Student: The target is 2-amino-4-hydroxy-6-hydroxymethyldihydropteridine pyrophosphokinase from Alphaproteobacteria.

Target sequence: MIAIGANLRAPGLGPLTSRPALASLRLARAGLRPERLSRLYCARPWPAGLGPAYVNAVALVRSRLAPPVILGRLLEIERAFGRRRRRRNDPRTLDLDLLAAGTTVTGETCDPVLPHPTLHDRAFVLRPLLDVCPRWRHPVQASPLSVLLARVSRPGDTWAWKRSTRRRKGAFRLKTR

Starting binder: MSEKEKKTREIISKIIDELEKGKGNNPEIIAELLEELKNVLGEDNPDFFRWVEKKVKIVMDLQ

Predicted structure:
């Protein structure tokens, strides 16, 4: 099983609900069809008072391709996505990272380095990875995902993205968040 | 890469291009492309075709 991290820049969050499906189709076209896809996770707004600048997800892919081949295909997808977004006021980008290939460990000088060198330090990677591969144990850190997440998580660092909720109900009965 | 795989990738690319037009996409073109994909995949990949169809419907429903 191959874990692929996706980071989507999306000021304003407009079509974010359709972007995971589009990204999934692009991965499938590259022979990397996701078997599972996590929820979208938001980071704290930056600067304060703005919507999230980024959302993160993880896809699990079954593939027999070697990690360097997978990495090359991810780079091709990123390039194609960037070129299609050449409009000056459209800051939407897609970044794809190869996170893990089962329990495979590569040397520090390999390309790619597996597991991804910073995966264990990032709640915005660990939370979506927990969604799709809750039993995965980091082969170098020798730790389950829940332990890794506990080491790095802080209140309000990331949260699962939800579709817009209604801001009002008639007499404000049940609310939303 | 087999000829079947090449044709599958080409059809999926066309589907993606049409979907990215957003509300300006043409559902009849998408339906034709899905039918073409179904014919290329044949009975070998019924689960993959359904997976693609589901993703396409998700995108169209949210646009």
């Amino acid at each position: 099983m191959i874990a692929i991290g996706a980071n989507l820049r999306a000021p304003g969050l407009g079509p974010l609900t359709s972007r995971p499906a589009l990204a999934s189709l692009r991965l499938a076209r590259a022979g990397l069809r996701p078997e599972r896809l996590s929820r979208l996770y938001c980071a704290r707004p930056w600067p304060a008072g703005l919507g999230p600048a980024y959302v993160n997800a993880v896809a699990l892919v079954r593939s027999r391709l070697a990690p360097p081949v997978i990495l090359g295909r991810l780079l091709e997808i990123e390039r194609a996505f960037g070129r299609r977004r050449r409009r000056r006021n459209d800051p939407r980008t897609l970044d794809l990272d190869l996170l893990a290939a089962g329990t495979t460990v590569t040397g520090e000088t390999c390309d790619p380095v597996l597991p991804h060198p910073t995966l264990h330090d990032r709640a915005f990677v660990l939370r979506p990875l927990l969604d799709v591969c809750p039993r995965w144990r980091h082969p170098v850190q020798a730790s389950p995902l829940s332990v890794l997440l506990a080491r790095v998580s802080r209140p309000g660092d990331t949260w699962a993205w939800k579709r817009s909720t209604r801001r009002r109900k008639g007499a404000f009965r049940l609310k939303t968040r | 890469m087999s000829e079947k795989e090449k044709k599958t990738r080409e059809i999926i690319s066309k589907i993606i291009d049409e979907l990215e037009k957003g509300k300006g996409n043409n559902p009849e073109i998408i339906a034709e492309l899905l039918e073409e994909l179904k014919n290329v995949l044949g009975e070998d990949n019924p689960d993959f075709f359904r997976w693609v169809e589901k993703k396409v419907k998700i995108v169209m429903d949210l646009q």

Tutor: The structures and outcomes we discuss are all computed predictions, untested by experiment.

Student: Would L19I in the binder be predicted to help or hurt the interaction?

Tutor: Hurt. L19, in helix 1, rests against the target's L22, and with isoleucine the binder has no reliable placement. Branching near the backbone may fit poorly here, though that contact alone doesn't explain the loss. The starting design remains our reference, the best so far.

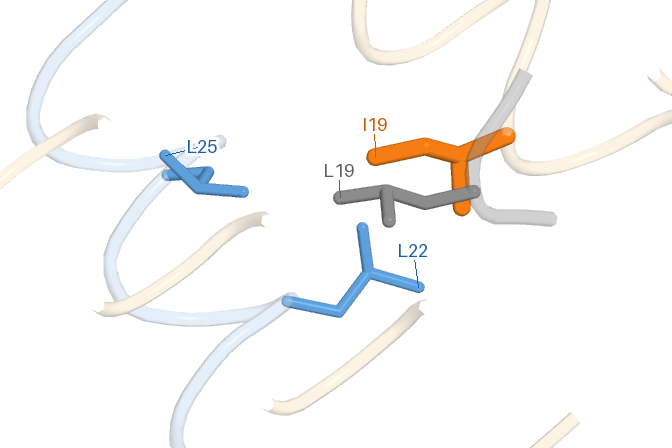
L19I near the target's L22 and L25, with the old side chain gray, the new one orange and target residues blue. Here and below, any dashes link polar atoms that lie close in one sampled model; only those that persist from model to model count as bonds in the text.

Student: Does R9Y/K55E/L62I show enhanced predicted affinity over the reference?

Tutor: No, greatly diminished. In the reference, R9 in helix 1 hydrogen-bonds to the backbone of the target's R29. In helix 3, K55 lies against the target's A21, S24 and L25, and L62 against T17 and S18. The variant finds no convincing pose, and the blame can't be pinned on one mutation.

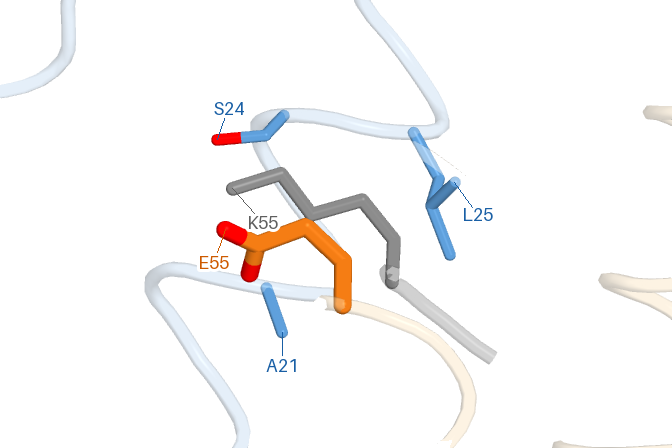
K55E with the target's A21, S24 and L25.

Student: Tell me what S13A does to predicted affinity.

Tutor: It leaves it about unchanged. S13, in helix 1, both touches and hydrogen-bonds to the target's R29. Alanine keeps only the packing, so the hydrogen bond seems dispensable. The reference stays.

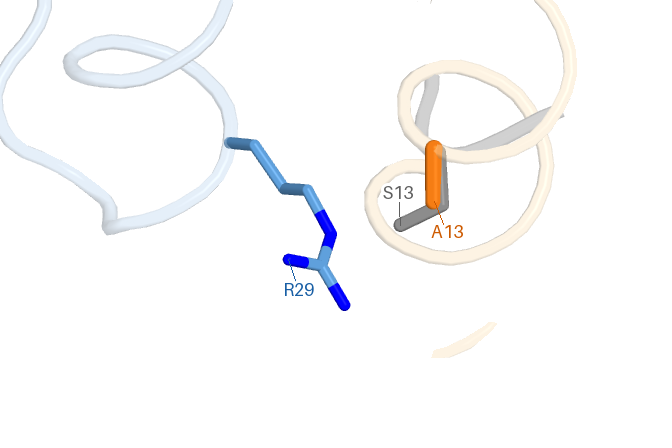
S13A beside the target's R29.

Student: Which direction does modelled binding move with K55Q?

Tutor: Upward. Lysine touches the target's A21, S24 and L25, while glutamine holds on to just L25, and the binder's E5 gains a salt bridge to the target's R33. Removing a positive charge may suit this arginine-rich surface. K55Q joins the reference.

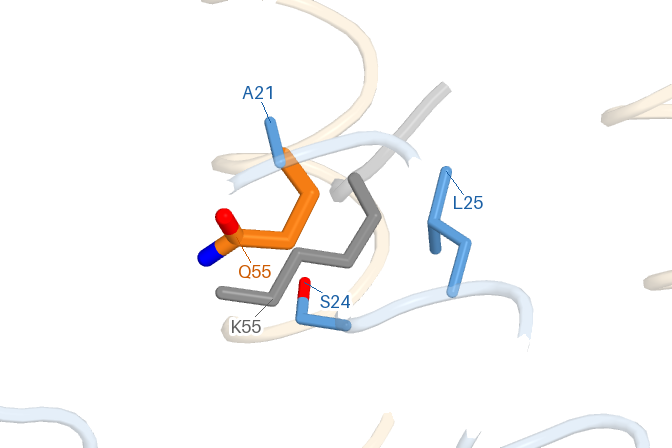
K55Q with the target's A21, S24 and L25.

Student: Should we expect W51F to help or hurt?

Tutor: Help. In the reference, this helix 3 tryptophan meets the target's S24, L25 and P34. Phenylalanine gives up L25 but reaches the strand residues E35, R36 and L37, so the smaller ring appears to settle better between the target's helix and strand. The binder's N45 also gains a hydrogen bond to the target's R33, though I58 loses touch with the target's A21. W51F is carried forward.

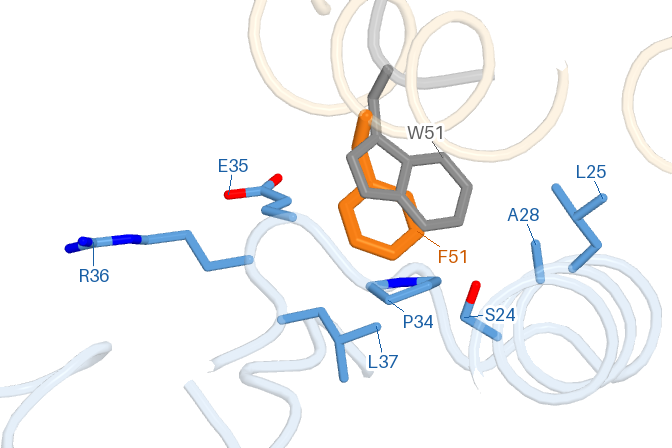
W51F among the target's S24, L25, P34, E35, R36 and L37.

Student: Is L62M predicted to enhance affinity over that reference?

Tutor: No, it's comparable. Near the end of helix 3, leucine touches the target's T17 and S18, and methionine touches S18 and R163. One hydrophobic side chain seems to serve as well as the other, and L62 stays.

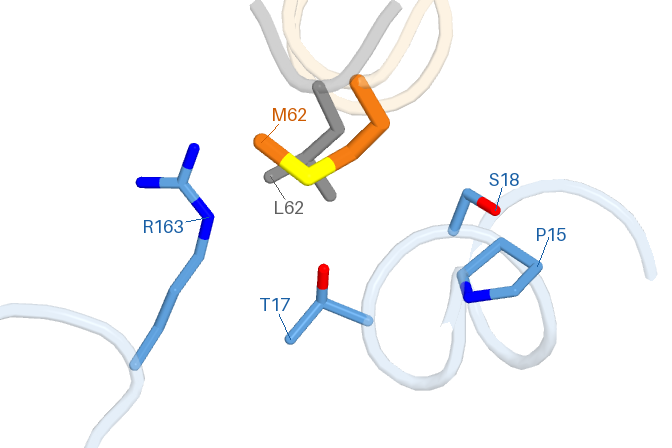
L62M near the target's T17, S18 and R163.

Student: What does I16K do to computed affinity?

Tutor: Lowers it. I16, in helix 1, nestles against the target's L25, R26 and R29. Lysine still reaches L25 and R26, but loses R29 and brings its positive charge close to R26. The binder's Q55 also lets go of the target's L25, which I12 picks up. Repulsion and poorer packing are the likely costs, so we keep I16.

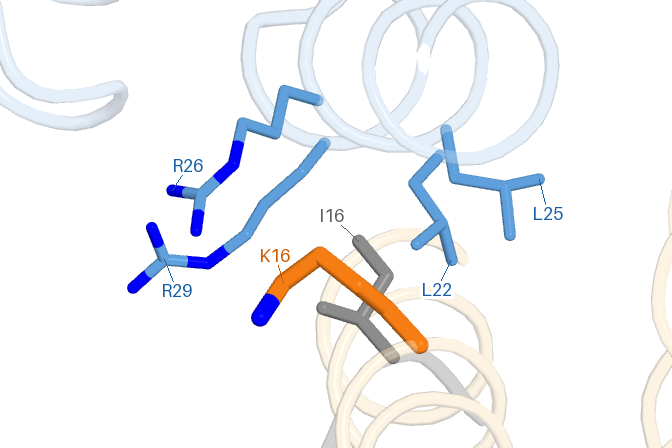
I16K with the target's L25, R26 and R29.

Student: Which way does predicted binding go with I12V?

Tutor: Nowhere; it stays about flat. At this helix 1 position, both isoleucine and valine lie against the target's A28 and R29. The extra carbon apparently adds little, and the reference is unchanged.

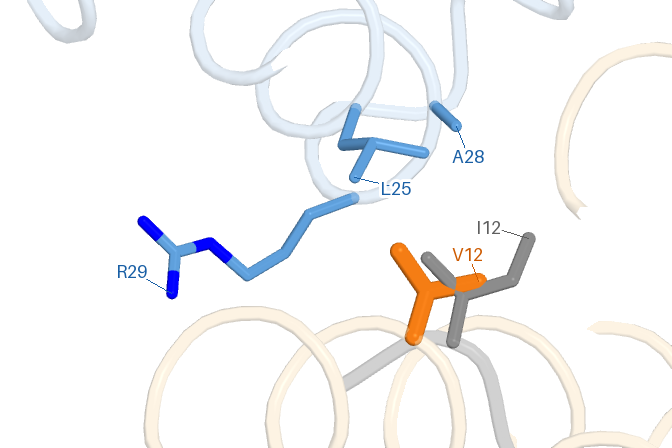
I12V beside the target's A28 and R29.

Student: Would N45W/F48E/F51S help or hurt the modelled interaction?

Tutor: Hurt, badly, and the binder shifts position. In the loop before helix 3, N45 hydrogen-bonds to the target's R33, whereas tryptophan makes no lasting contact. F48 covers the target's A28, R33 and P34, while glutamate keeps only R33, adding a salt bridge. Serine at 51 trades the ring's broad packing for a hydrogen bond to the target's P34 backbone. The new polar bonds probably can't replace the aromatic packing, but the mutations' effects can't be separated. None is kept.

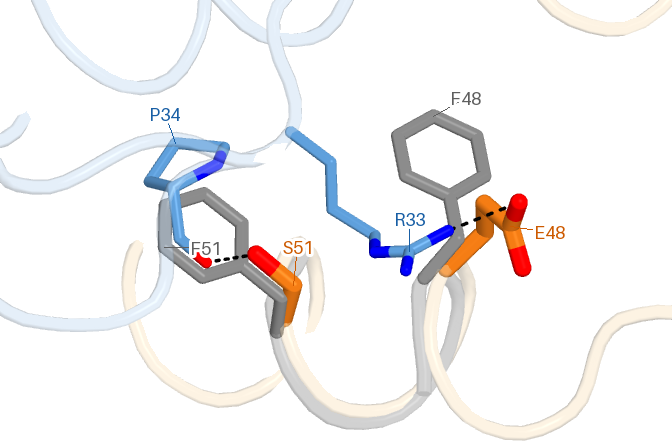
F51S and F48E near the target's R33 and P34, with the old binder laid onto the new pose.

Student: Does I12T/I16F/F48I show enhanced affinity in the prediction?

Tutor: No, sharply diminished, with no trustworthy pose. In the reference, these residues together cover the target's L25, R26, A28, R29, R33 and P34. Adding polarity at 12, adding bulk at 16 or removing the ring at 48 could each spoil that fit. We keep the reference.

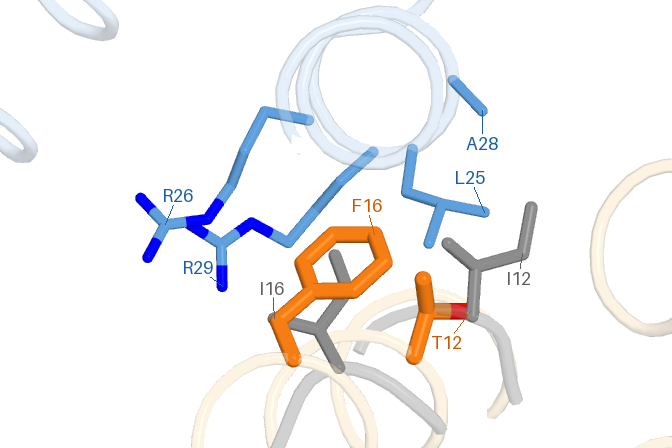
I16F and I12T with the target's L25, R26, A28 and R29.

Student: Tell me what E20Y is expected to do to affinity.

Tutor: Leave it much the same. E20, in helix 1, forms a salt bridge with the target's R26. Tyrosine hydrogen-bonds to R26 instead and lies against both it and R84. Elsewhere, the binder's L19 loses the target's L22, and V56 replaces V52 against the target's L25. The exchanges seem to balance, and E20 stays.

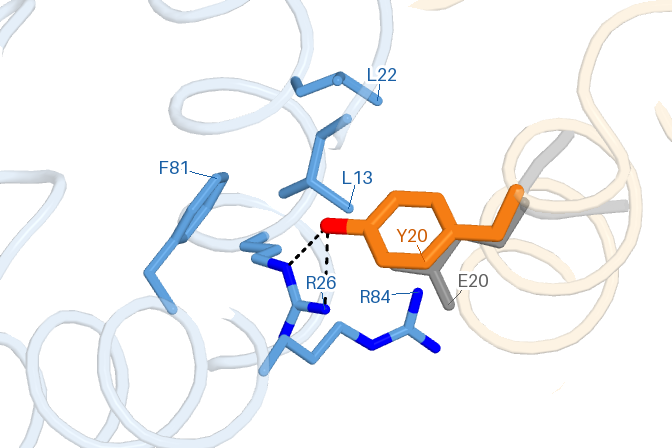
E20Y near the target's L22, R26 and R84.

Student: And where does predicted binding move with E20L?

Tutor: It holds roughly level again. Leucine gives up the salt bridge and leans on the target's L22. Since glutamate, tyrosine and leucine fare alike, position 20 doesn't appear to need a charge. The reference stands.

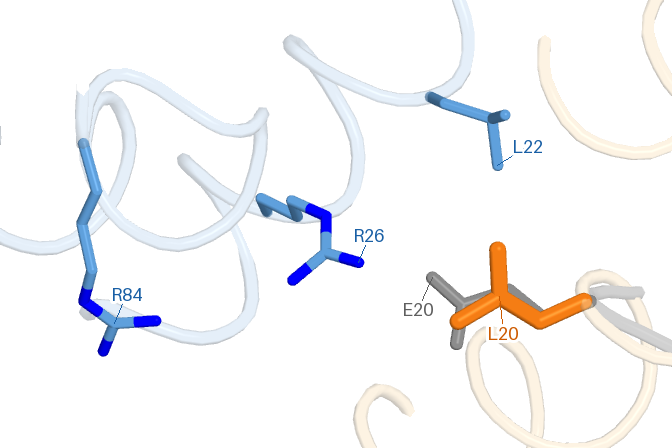
E20L with the target's L22, R26 and R84.

Student: Is I16K/L41D/F51R predicted to help or hurt?

Tutor: Hurt, by a wide margin, and no dependable pose emerges. I16K is already unfavorable alone. L41, in helix 2, only grazes the target's R33, while F51R swaps a well-packed ring for a positive charge near the target's R33 and R36. That could compound the damage, though each mutation's share is unknown. The reference is unchanged.

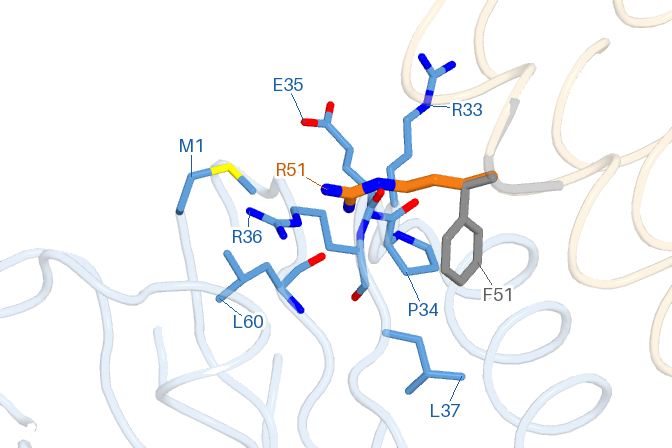
F51R near the target's R33, P34, E35, R36 and L37, with the variant laid onto the reference's pose.

Student: Does R9L/N45E/V56G enhance computed affinity?

Tutor: No, it's far lower, and the binder's placement becomes uncertain. In the reference, R9 lies on the target's R29 near the like-charged R73, N45 bonds to the target's R33, and V56 just brushes its L25. Those contacts don't readily explain so large a drop. Glycine might destabilize helix 3, but it isn't tested alone. We keep none of these.

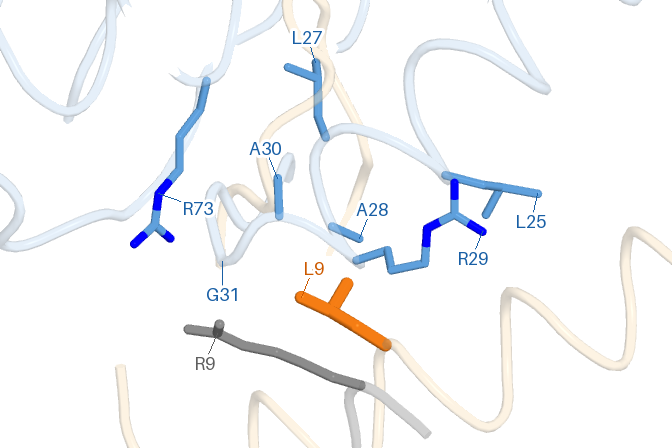
R9L near the target's R29 and R73, with the variant laid onto the reference's pose.

Student: What does E5Q do to predicted affinity?

Tutor: Leaves it essentially unchanged. E5, early in helix 1, forms a salt bridge with the target's R33, and glutamine makes no persistent contact. The bridge seems to contribute little, so it probably isn't why K55Q helps. E5 stays.

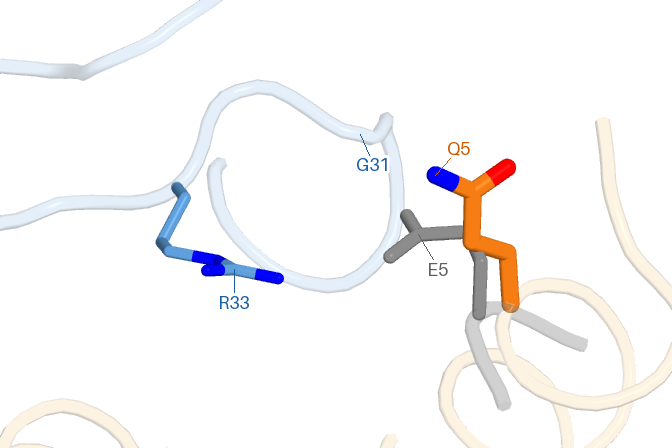
E5Q near the target's G31 and R33.

Student: Which direction does modelled binding move with N45D/K57E/V59I?

Tutor: Upward. Aspartate at 45 turns the hydrogen bond with the target's R33 into a salt bridge. In helix 3, K57 has no stable contact, and glutamate just grazes the target's R173. Valine at 59 touches the target's S18 and L22, while isoleucine touches A21 and L22. In helix 2, the binder's L34 now meets the target's L174, and K38 hydrogen-bonds to the backbone of the target's R177, although the binder's L19 and F48 lose the target's L22 and P34, respectively. Added negative charge plausibly suits this basic surface, but no single mutation can take the credit. The whole set is kept.

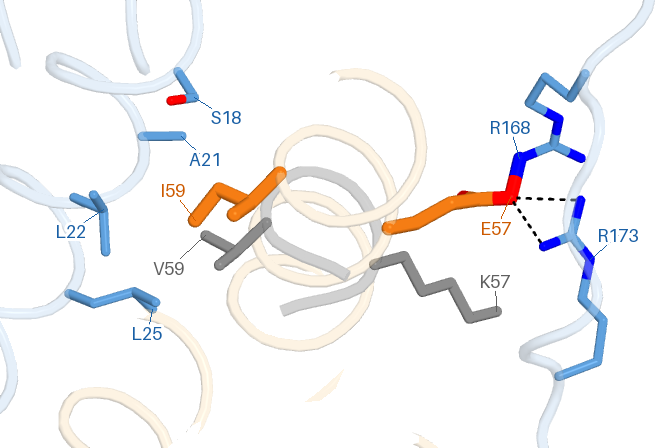
V59I and K57E with the target's S18, A21, L22 and R173.

Student: Which design is best overall, and what does this target want from a binder?

Tutor: That last one, which adds N45D/W51F/K55Q/K57E/V59I to the start. It has far better predicted binding than the starting design, and a confidently modelled interface.

Final binder: MSEKEKKTREIISKIIDELEKGKGNNPEIIAELLEELKNVLGEDDPDFFRFVEKQVEIIMDLQ

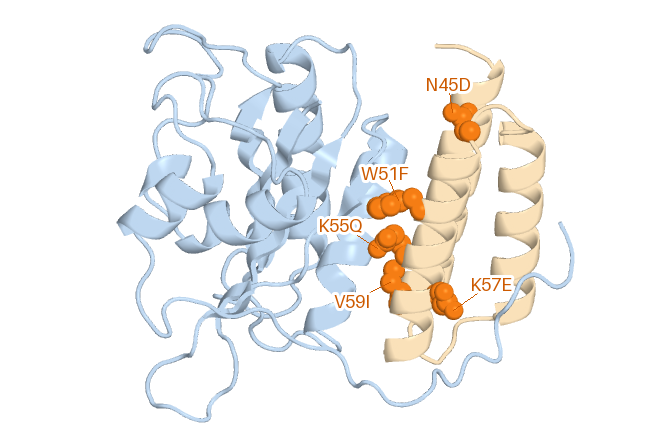
The final complex, with the target pale blue, the binder pale orange and side chains that differ from the start as orange spheres.

Tutor: The predictions favor a largely hydrophobic face, formed by the binder's helices 1 and 3, against the target's helix from T17 to R29 and the adjoining loop and strand. They favor phenylalanine over tryptophan at binder position 51, reaching the target's P34 through L37, and isoleucine over lysine at 16. The binder's F48, V52 and I59 fill out that face, though none is tested alone. Isoleucine or valine serves at 12, and leucine or methionine at 62, while 19 prefers leucine to isoleucine.

Around that core, they favor less positive charge, with neutral glutamine at 55 and, as part of a group, acidic residues at 45 and 57. The polar bonds from positions 5, 13 and 20 each look optional. The things to avoid are a positive charge at 16, beside the target's R26, and combinations that strip the aromatic rings from 48 or 51, all of which fare far worse in the predictions.